# Mutating a minibinder at the surface of PuuR

The target was PuuR, a helix-turn-helix transcriptional regulator from Alphaproteobacteria. The binding site combined a helical surface bearing exposed hydrophobic and charged side chains with the N-terminal segment and neighbouring loops.

Target sequence: MIQSDLTKTKSLGADLRALRKARGLTLSDLASALDRSVGWVSQVERDLSEPSVFDLKQIAKTLEVPVSILFGQAQTPAQEAGIIVRKHARRPIGSKEQGLVEELLSPDLTDDFEMVHSTFDSGATMEEAVTRPTQEVGYLVSGKLDLVIGGQSFTVSAGDSFRIKGASYQWANPYSEPAVAIWVIAPPVY

Starting sequence of the 94-residue minibinder: SAREERKRRAKERMKEFRERRKRSTDPRERRLYQEAEDAVGFMDQYQEAIFEAREKMERNGGEDSADLAEIKGWQFLVAYKQKYLAEVQRQLAQ

Modelled complex:
């Protein structure tokens, strides 16, 4: 018997379960939001039912993610799936902030953290400080970035690292070059 | 339109597999014809999703990286289902 494409990638059901849990939703909560049975949601999370395009779009809307995050490593050779993320196969995470491009470095959504590649365009700034119930460590790969963490201002350069542990934070790149950072965020918030 | 012609062709292909399934008495062949019909149906859905995502980008005045990634994902699934269908048809020829 030939299995469906999405179940053959082995990441869709597990990724959906991870996203549902990250949103604090039970199977019943998600089923109700989708107007579907608990059994159907359970089967999708176990790769036993293949969701339609309409289903995938409704799931993405309910879980507040771009639908593209659900495609996993569909283009990845089977022996690399869940292990290697090639540069050109990174999942975009989406961002509310102009001039910020974020891509997932993690092979799937099932870890207790997320690892993110962030590019901050020259002139990009975060309009409002945010606070998240997360522990975050960033490493600046290139460029410079201004940070306000817990009300204190810092400038970090390539090679520097920083930590945000539940503190309010805000960033800006007022410099002439893009800044590139790697973030590790736990728990994942996608 | 090209979109309507694609949908029409998909319906014709699905009907053809469905009729072959109805005429088969072999459980293996019946299952394979159902899988072929399903593959064509999914490919059409993915192609429709590509069309809709391109229309969204046009309405919104430009390209968006999330929308481009979405289109790439649907395009990959089309190609994967094409390979899947080819394998089903190979098995039916045995």
């Amino acid at each position: 018997m030939i299995q469906s494409d999405l179940t053959k990638t082995k990441s869709l059901g597990a990724d959906l379960r991870a996203l549902r849990k990250a949103r604090g939703l039970t199977l019943s909560d998600l089923a109700s939001a989708l107007d579907r049975s608990v059994g159907w949601v359970s089967q999708v999370e176990r790769d036993l039912s293949e969701p339609s395009v309409f289903d995938l779009k409704q799931i993405a809307k309910t879980l507040e993610v771009p639908v593209s995050i659900l495609f996993g490593q569909a283009q990845t050779p089977a022996q690399e799936a869940g292990i290697i993320v090639r540069k050109h196969a990174r999942r975009p995470i989406g961002s509310k902030e102009q001039g910020l491009v974020e891509e997932l470095l993690s092979p799937d959504l099932t870890d207790d953290f997320e690892m993110v590649h962030s590019t901050f365009d020259s002139g990009a700034t975060m309009e409002e400080a945010v606070t998240r119930p997360t522990q975050e460590v960033g490493y600046l790969v290139s460029g410079k970035l201004d940070l306000v963490i817990g009300g204190q201002s810092f400038t970090v350069s390539a090679g520097d690292s920083f930590r945000i542990k539940g503190a309010s934070y805000q960033w800006a790149n007022p410099y002439s070059e893009p800044a590139v950072a790697i973030w590790v965020i736990a728990p994942p918030v996608y | 339109s090209a979109r309507e012609e694609r949908k029409r062709r998909a319906k014709e292909r699905m009907k053809e597999f469905r009729e072959r399934r109805k005429r088969s008495t072999d459980p293996r062949e019946r299952r394979l014809y159902q899988e072929a019909e399903d593959a064509v149906g999914f490919m059409d859905q993915y192609q429709e999703a590509i069309f809709e995502a391109r229309e969204k980008m046009e309405r919104n005045g430009g390209e968006d990286s999330a929308d481009l990634a979405e289109i790439k994902g649907w395009q990959f699934l089309v190609a994967y289902k094409q390979k899947y269908l080819a394998e089903v048809q190979r098995q039916l020829a045995q």

The binder met this site with its second and third helices. All structures and changes in binding came from prediction, not measurement. Every mutation was in the binder, and each variant was built on and compared with the best design so far, called the template.

## 1. p.Gly73Leu

Gly73, in helix 3, only grazed target Phe71. Replacing it with leucine was predicted to impair binding. Leu73 rested against target Ser68 and Phe71, but binder Trp74 lost its contact with Phe71. The added bulk probably competed with its neighbour for the same surface. The starting design remained the template.

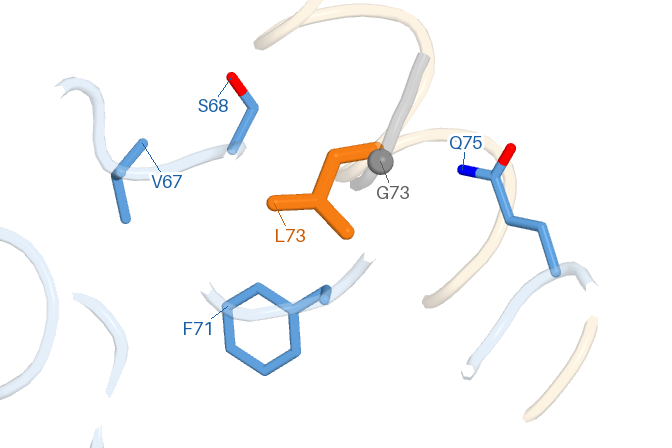
The p.Gly73Leu site with target Val67, Ser68, Phe71 and Gln75, showing the old side chain in gray, the new one in orange and target residues in blue. Throughout, dashed lines are the polar contacts of just the one model drawn; only those that persist from model to model count as bonds in the text.

## 2. p.Ala66Pro

Ala66, early in helix 3, lightly touched target Pro66 and Ser68. With proline there, predicted binding was essentially unchanged, and the mutation was not kept. The new ring brushed target Ser68 and Pro92, while binder Tyr84 gained target Leu6 and binder Glu87 lost target Ile2. Proline was perhaps tolerated because a helix's first turn does not need its missing amide hydrogen.

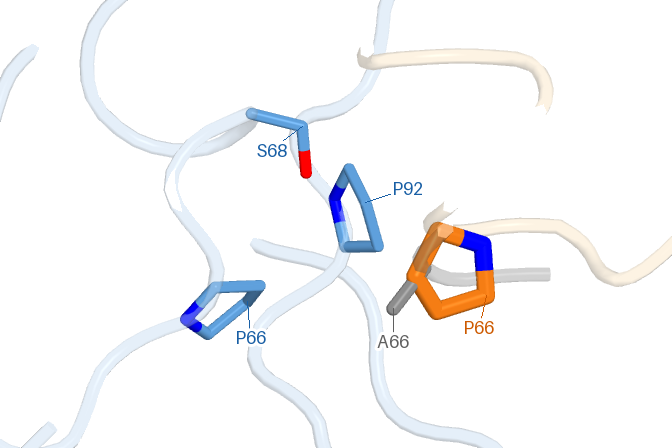
Close-up of p.Ala66Pro beside target Pro66, Ser68 and Pro92.

## 3. p.Ala39Leu and p.Tyr84Arg

Ala39 in helix 2 had no lasting target contact, whereas Tyr84 in helix 3 lay against target Ile2. The modelled interface was about as good after both mutations, and the template stood. Neither new residue engaged the target steadily, and binder Glu87 also left Ile2, suggesting that this N-terminal contact contributed little.

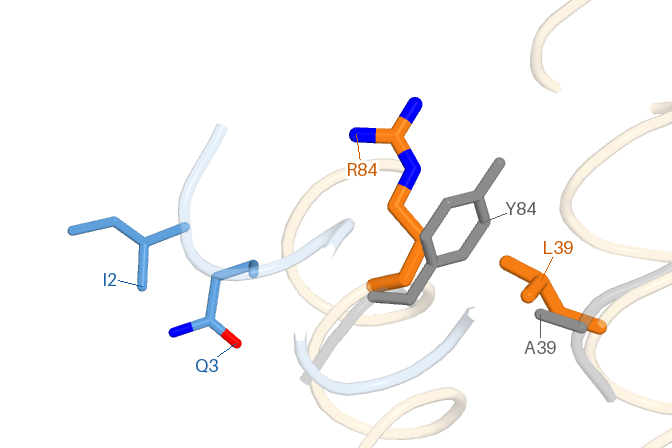
The p.Tyr84Arg and p.Ala39Leu mutations, with target Ile2 and Gln3.

## 4. p.Phe42His, p.Glu70Arg and p.Trp74Arg

Phe42 in helix 2 leaned on target Glu50. In helix 3, Glu70 touched target Val67, and Trp74 covered target Val53, Leu56, Val67 and Phe71. The variant brought a large predicted loss and was discarded. No reliable binding position emerged. Arginines beside a hydrophobic patch and target Lys57 were plausibly unfavourable, although no single mutation could be blamed.

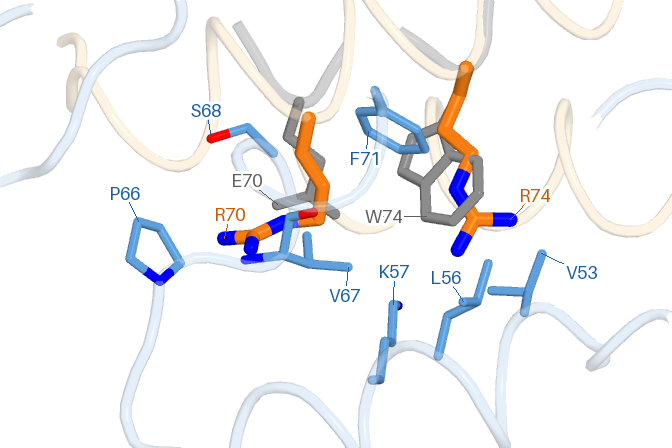
The p.Trp74Arg and p.Glu70Arg mutations overlaid on the template's pose, near target Val53, Lys57, Val67 and Phe71.

## 5. p.Gln45Ile

Gln45, in helix 2, lay against target Val53 and hydrogen-bonded to its backbone. Isoleucine was expected to hurt badly and was not adopted. The binder could no longer be placed with confidence. Since an isoleucine side chain cannot form hydrogen bonds, the glutamine amide had probably served as an anchor.

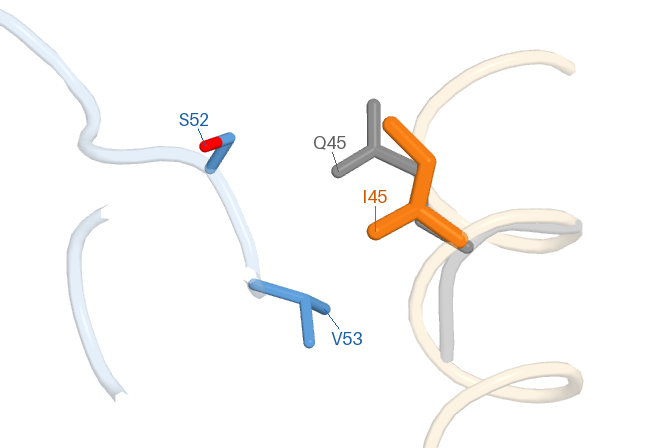
The p.Gln45Ile mutation overlaid on the template's pose, beside target Ser52 and Val53.

## 6. p.Gln45Tyr, p.Ala69Val and p.Trp74Ile

This variant altered the backbone-bonding Gln45, the Ala69 that sat against target Pro92, and the Trp74 covering the hydrophobic patch. The modelled interface deteriorated sharply, so the template was retained. The binding arrangement was left uncertain. Removing Gln45 might have sufficed, as in variant 5, but the β-branched valine and isoleucine were also poor helix formers.

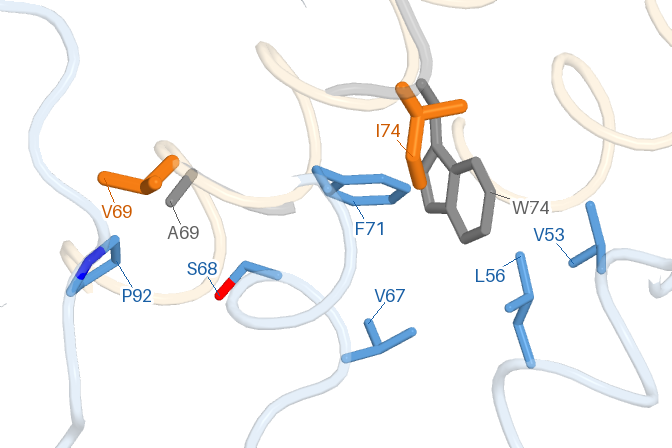
The p.Trp74Ile and p.Ala69Val mutations overlaid on the template's pose, with target Val53, Val67, Phe71 and Pro92.

## 7. p.Ala49Phe and p.Tyr84Met

Ala49 in helix 2 nestled against target Val53, and Tyr84 touched target Ile2. The pair was predicted to impair binding severely and was dropped. No dependable complex was obtained. Because position 84 had tolerated arginine, the likelier cause was a phenyl ring crowded into space that suited a methyl group.

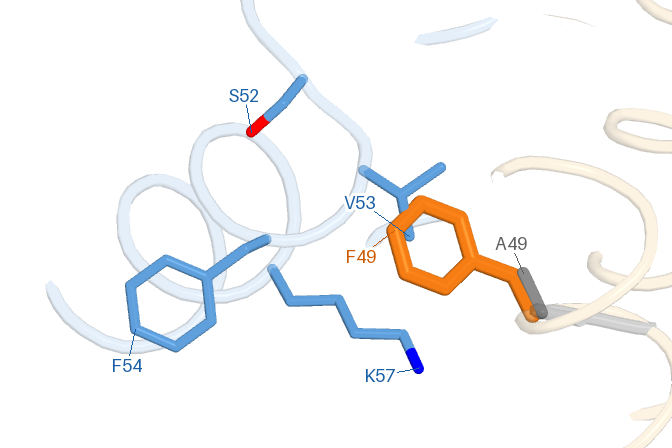
The p.Ala49Phe mutation overlaid on the template's pose, facing target Ser52, Val53, Phe54 and Lys57.

## 8. p.Ala69Gly, p.Glu70His and p.Lys81Val

Along helix 3, Ala69 touched target Pro92, Glu70 touched target Val67, and Lys81 formed a salt bridge with target Glu50. A large predicted loss followed, leaving the template in place. The variant had no well-defined docking position. Valine could not form the salt bridge, and glycine may have loosened the helix, but these effects were not separable.

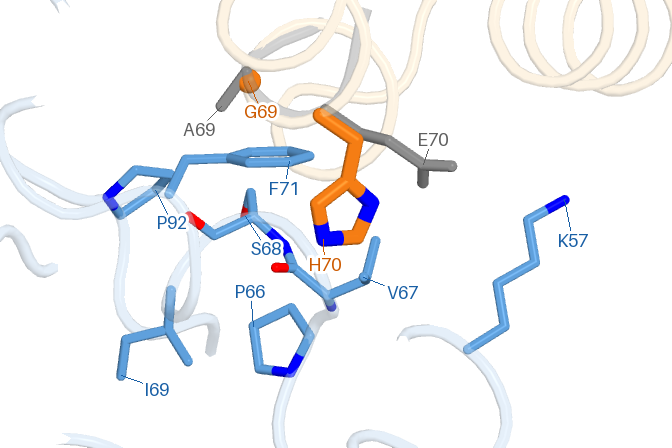
The p.Glu70His and p.Ala69Gly mutations overlaid on the template's pose, near target Lys57, Val67, Phe71 and Pro92.

## 9. p.Glu35Val, p.Ala49Phe and p.Lys72Ser

In helix 2, Glu35 grazed target Met1 and Ile2, and Ala49 met target Val53. Lys72 in helix 3 hydrogen-bonded to the backbone of target His88. Together the mutations were expected to hurt greatly, and none was kept. Again the binder's placement was unreliable. The recurrence of Phe49 supported the crowding explanation without proving it.

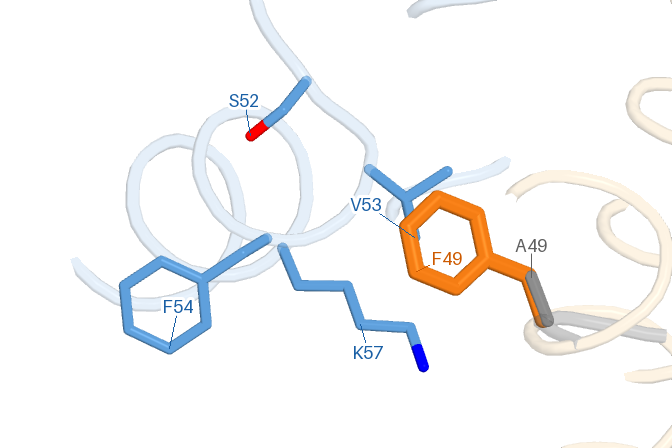
The p.Ala49Phe mutation on the template's pose, with target Ser52, Val53, Phe54 and Lys57.

## 10. p.Glu63Ala, p.Trp74Leu and p.Glu87Ala

Glu63, in a loop, had no steady partner. Trp74 spanned the hydrophobic patch around target Phe71, and Glu87 in helix 3 touched target Ile2. The result was a predicted gain, and this variant became the template.

The binder shifted, with Leu74 touching only target Phe71, Ala87 meeting target Asp5, and Ala63 staying clear. Binder Ser65 gained packing and a hydrogen bond to the backbone of target Ser95, while binder Glu70 replaced Glu52 as the salt-bridge partner of target Lys57. A smaller residue at 74 may have allowed this reseating, and Ala87 avoided a negative charge near Asp5, but neither was tested alone.

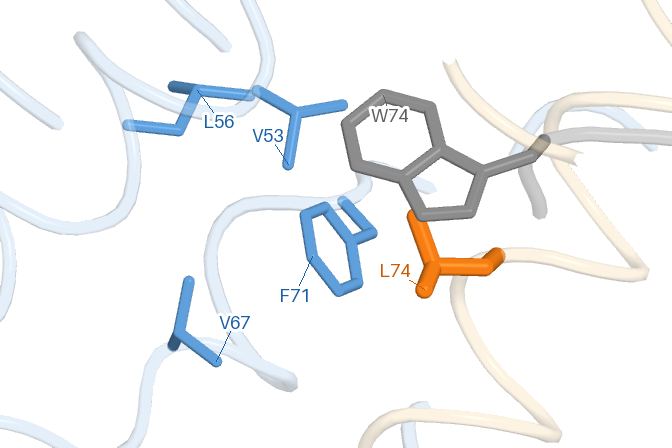
Close-up of p.Trp74Leu against target Val53, Leu56, Val67 and Phe71.

## 11. p.Glu35Asp, p.Lys72Ala and p.Tyr80Arg

In the new template, Glu35 brushed target Leu6, and Lys72 lay on target Pro92 and paired with target Glu103. Tyr80 in helix 3 touched target Lys8 and Ala74 and hydrogen-bonded to the target backbone at Thr7 and Thr9. The modelled interface deteriorated, and the variant was set aside.

Asp35 and Arg80 found no steady partners, and Ala72 merely grazed target Ala74. The binder moved, losing the contacts of its Ser65 with target Ser95 and its Tyr84 with target Leu6. The loss probably reflected these changes collectively.

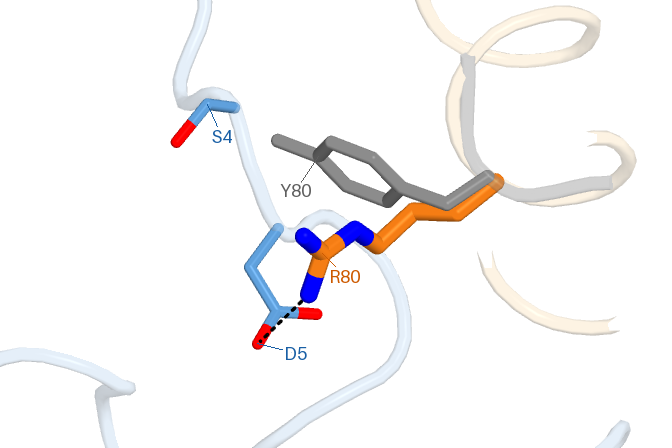
The p.Tyr80Arg site near target Ser4 and Asp5, with the old binder overlaid on the new pose.

## 12. p.Lys81Glu and p.Gln91Trp

Lys81 paired with target Glu50, and Gln91, near the end of helix 3, touched target Ile2. This combination was predicted to impair binding greatly and was rejected. No trustworthy binding arrangement remained. Charge reversal at 81 would have turned attraction into repulsion, a plausible cause, although the bulky tryptophan could also have contributed.

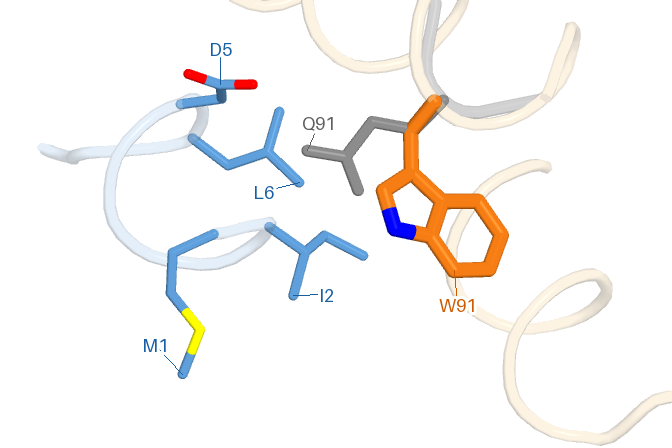
The p.Gln91Trp mutation overlaid on the template's pose, beside target Met1, Ile2, Asp5 and Leu6.

## 13. p.Tyr84Asp

Tyr84 now rested on target Leu6 and Lys8. Aspartate was expected to hurt, so tyrosine stayed. Asp84 only skimmed target Asp5, and binder Val88 lost target Leu6. A short acidic side chain probably offered too little packing surface and approached a like charge. Arginine had been tolerated in variant 3, but on a template where Tyr84 had a different partner.

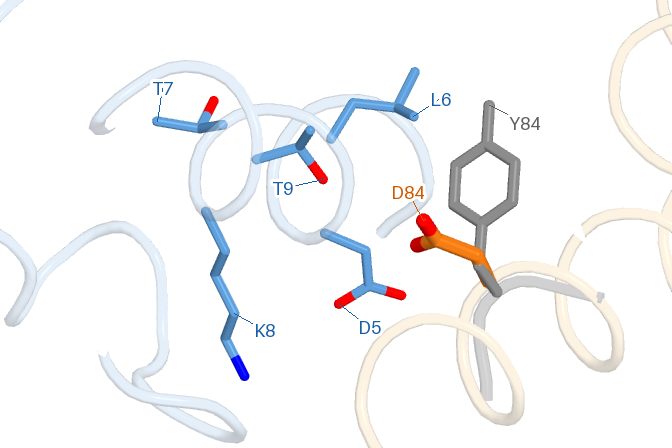
Close-up of p.Tyr84Asp beside the target segment from Asp5 to Thr9.

## 14. p.Ala69Leu and p.Leu74Asn

Ala69 sat against target Pro92, and Leu74 against target Phe71. Mutating both produced a large predicted loss, and the template was unchanged. The complex could not be modelled convincingly. Leucine may have been too bulky beside Pro92, asparagine too polar for Phe71, or both.

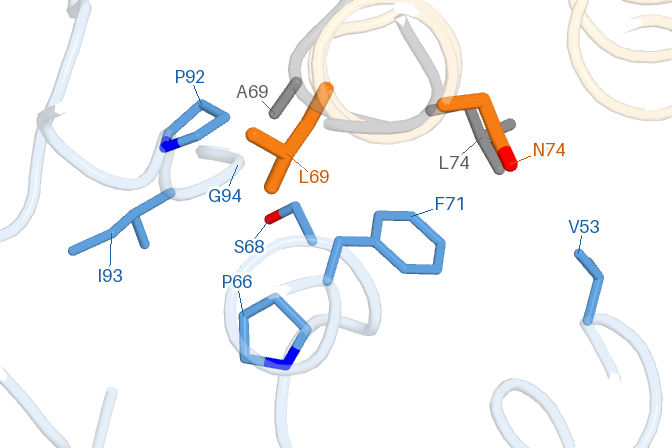
The p.Ala69Leu and p.Leu74Asn mutations overlaid on the template's pose, near target Val53, Phe71, Pro92 and Ile93.

## 15. p.Phe76Trp

Phe76, in helix 3, lay against target Gln75 and Pro92. Tryptophan was predicted to improve binding, and the mutation entered the template.

Trp76 kept those partners and reached target Gly72, Ala89 and Arg90. Binder Ala66 gained packing and a backbone-to-backbone hydrogen bond with target Ser95, and binder Ala69 met target Ile93. The larger ring apparently filled the space between the target loops better, outweighing the loss of binder Ser65's packing on Ser95 and binder Lys72's salt bridge to target Glu103.

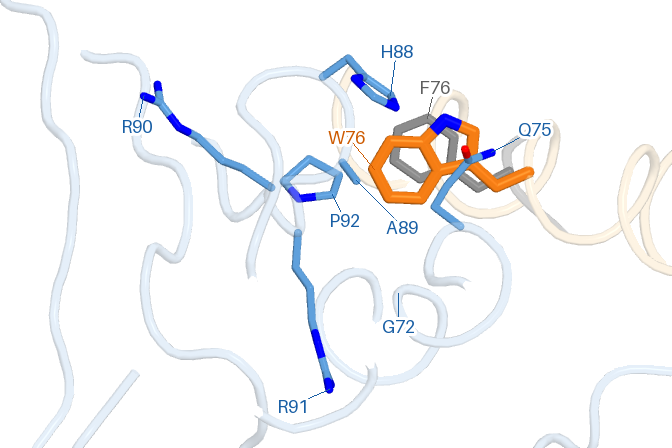
Close-up of p.Phe76Trp among target Gly72, Gln75 and His88 to Pro92.

## 16. p.Tyr80Thr and p.Gln91His

Tyr80 touched target Thr7, Thr9 and Ala74 and hydrogen-bonded to the target backbone at Leu6 and Thr7. Gln91 only grazed target Met1 and Ile2. The modelled interface improved, and both mutations were carried forward.

Thr80 made just glancing contact with target Thr9 and Gln75, but His91 hydrogen-bonded to target Asp5 and lay against Leu6. Binder Tyr46 gained a hydrogen bond to target Glu50, and binder Trp76 traded target Gly72 and Gln75 for Gln73 and Ala74. Tyr80 was evidently dispensable here, though the gain could not be assigned to either mutation alone.

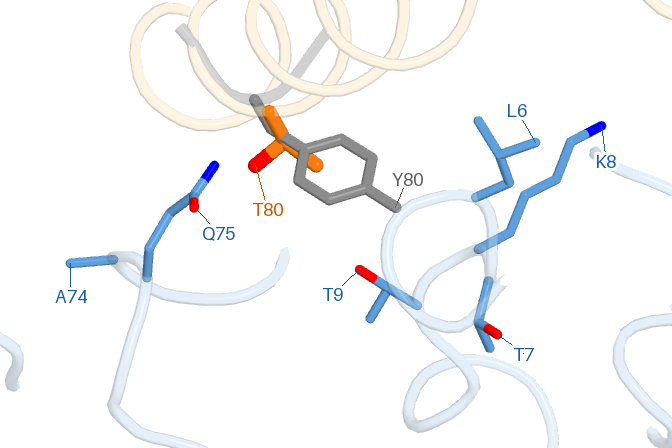
Close-up of p.Tyr80Thr with target Leu6 to Thr9, Ala74 and Gln75.

## 17. p.Ala66Ser, p.Ala69Pro and p.Leu74Phe

Ala66 lay on target Ser95 and shared a backbone hydrogen bond with it. Ala69 touched target Pro92 and Ile93, and Leu74 touched target Phe71. The variant was expected to hurt substantially and was not kept.

The binder shifted. Phe74 added target Val53, but Ser66 left Ser95, Pro69 lost Ile93, and binder Ser65 lost its hydrogen bonds to the backbone of target Ser95 and Leu100. Binder Glu52 regained its salt bridge with target Lys57, recalling the starting arrangement. Proline may have distorted the helix, or the larger ring may have pushed it away from the Ser95 loop.

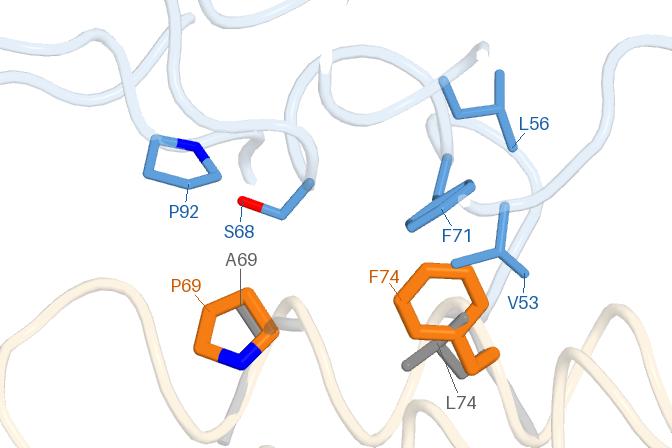
The p.Ala69Pro and p.Leu74Phe mutations near target Val53, Phe71 and Pro92, with the old binder overlaid on the new pose.

## 18. p.Phe42Gly, p.Ser65Ala and p.Trp76Arg

Phe42 leaned on target Glu50. Ser65 touched target Val101 and hydrogen-bonded to the backbone of target Ser95 and Leu100, while Trp76 lay between the target loops carrying Ala74 and Pro92. The mutations brought a large predicted loss and were discarded. No credible docking position was found, probably because two aromatic rings and a hydrogen-bonding hydroxyl disappeared at once.

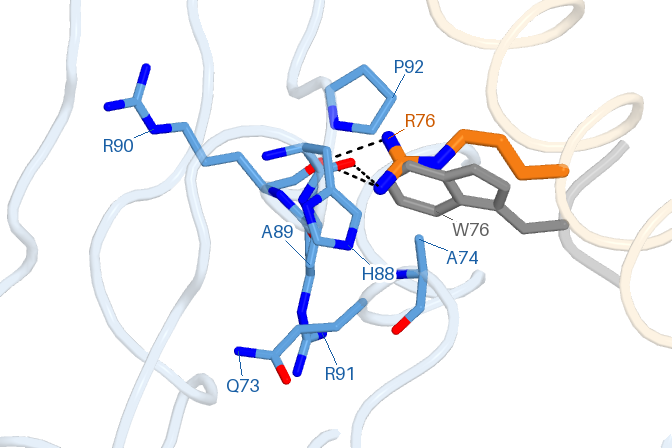
The p.Trp76Arg mutation overlaid on the template's pose, among target Gln73, Ala74 and His88 to Pro92.

## The resulting design

Variant 16 was the best overall, carrying p.Glu63Ala, p.Trp74Leu, p.Phe76Trp, p.Tyr80Thr, p.Glu87Ala and p.Gln91His. Its interface was modelled with confidence and represented a large predicted gain over the start.

Final sequence: SAREERKRRAKERMKEFRERRKRSTDPRERRLYQEAEDAVGFMDQYQEAIFEAREKMERNGGADSADLAEIKGLQWLVATKQKYLAAVQRHLAQ

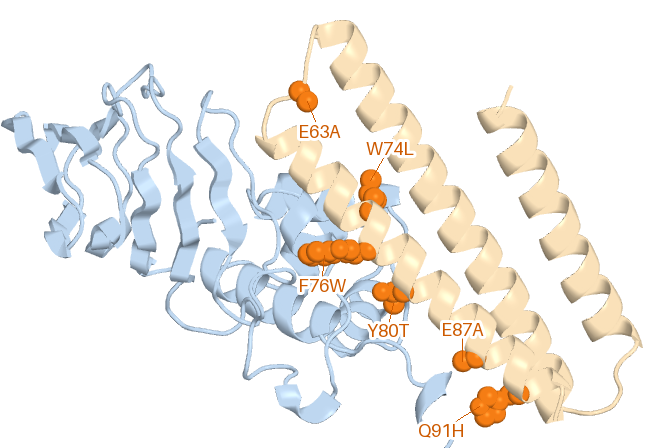
The final complex, with the target in pale blue, the binder in pale orange and side chains differing from the start as orange spheres.

## What the target wanted from a binder

The clearest evidence came from single mutations. The predictions favored glutamine at binder position 45 to bond with the backbone of target Val53, tryptophan at 76 to fill the space beside target Pro92, and tyrosine over aspartate at 84 to cover target Leu6 and Lys8. They also favored glycine over leucine at 73.

Combined mutations and modelled contacts suggested the rest. Binder Ser65, Ala66 and Ala69 fitted closely along the target's Pro92 to Ser95 loop, and the medium-sized hydrophobic Leu74, with Leu77, covered target Phe71. Target Glu50 was met by binder Phe42, Tyr46 and the positive Lys81, target Lys57 by the negative binder Glu70, and target Asp5 by binder Arg90 and His91.

The predictions argued against bulk at binder positions 49 and 73, any of the tested replacements for Ala69, polar or charged residues at 74 and 76, and charge reversal at 70 or 81, although most of these were tested only in combination. Overall, they favored side chains sized to preserve hydrogen bonds with the target backbone over the largest possible contact at each position.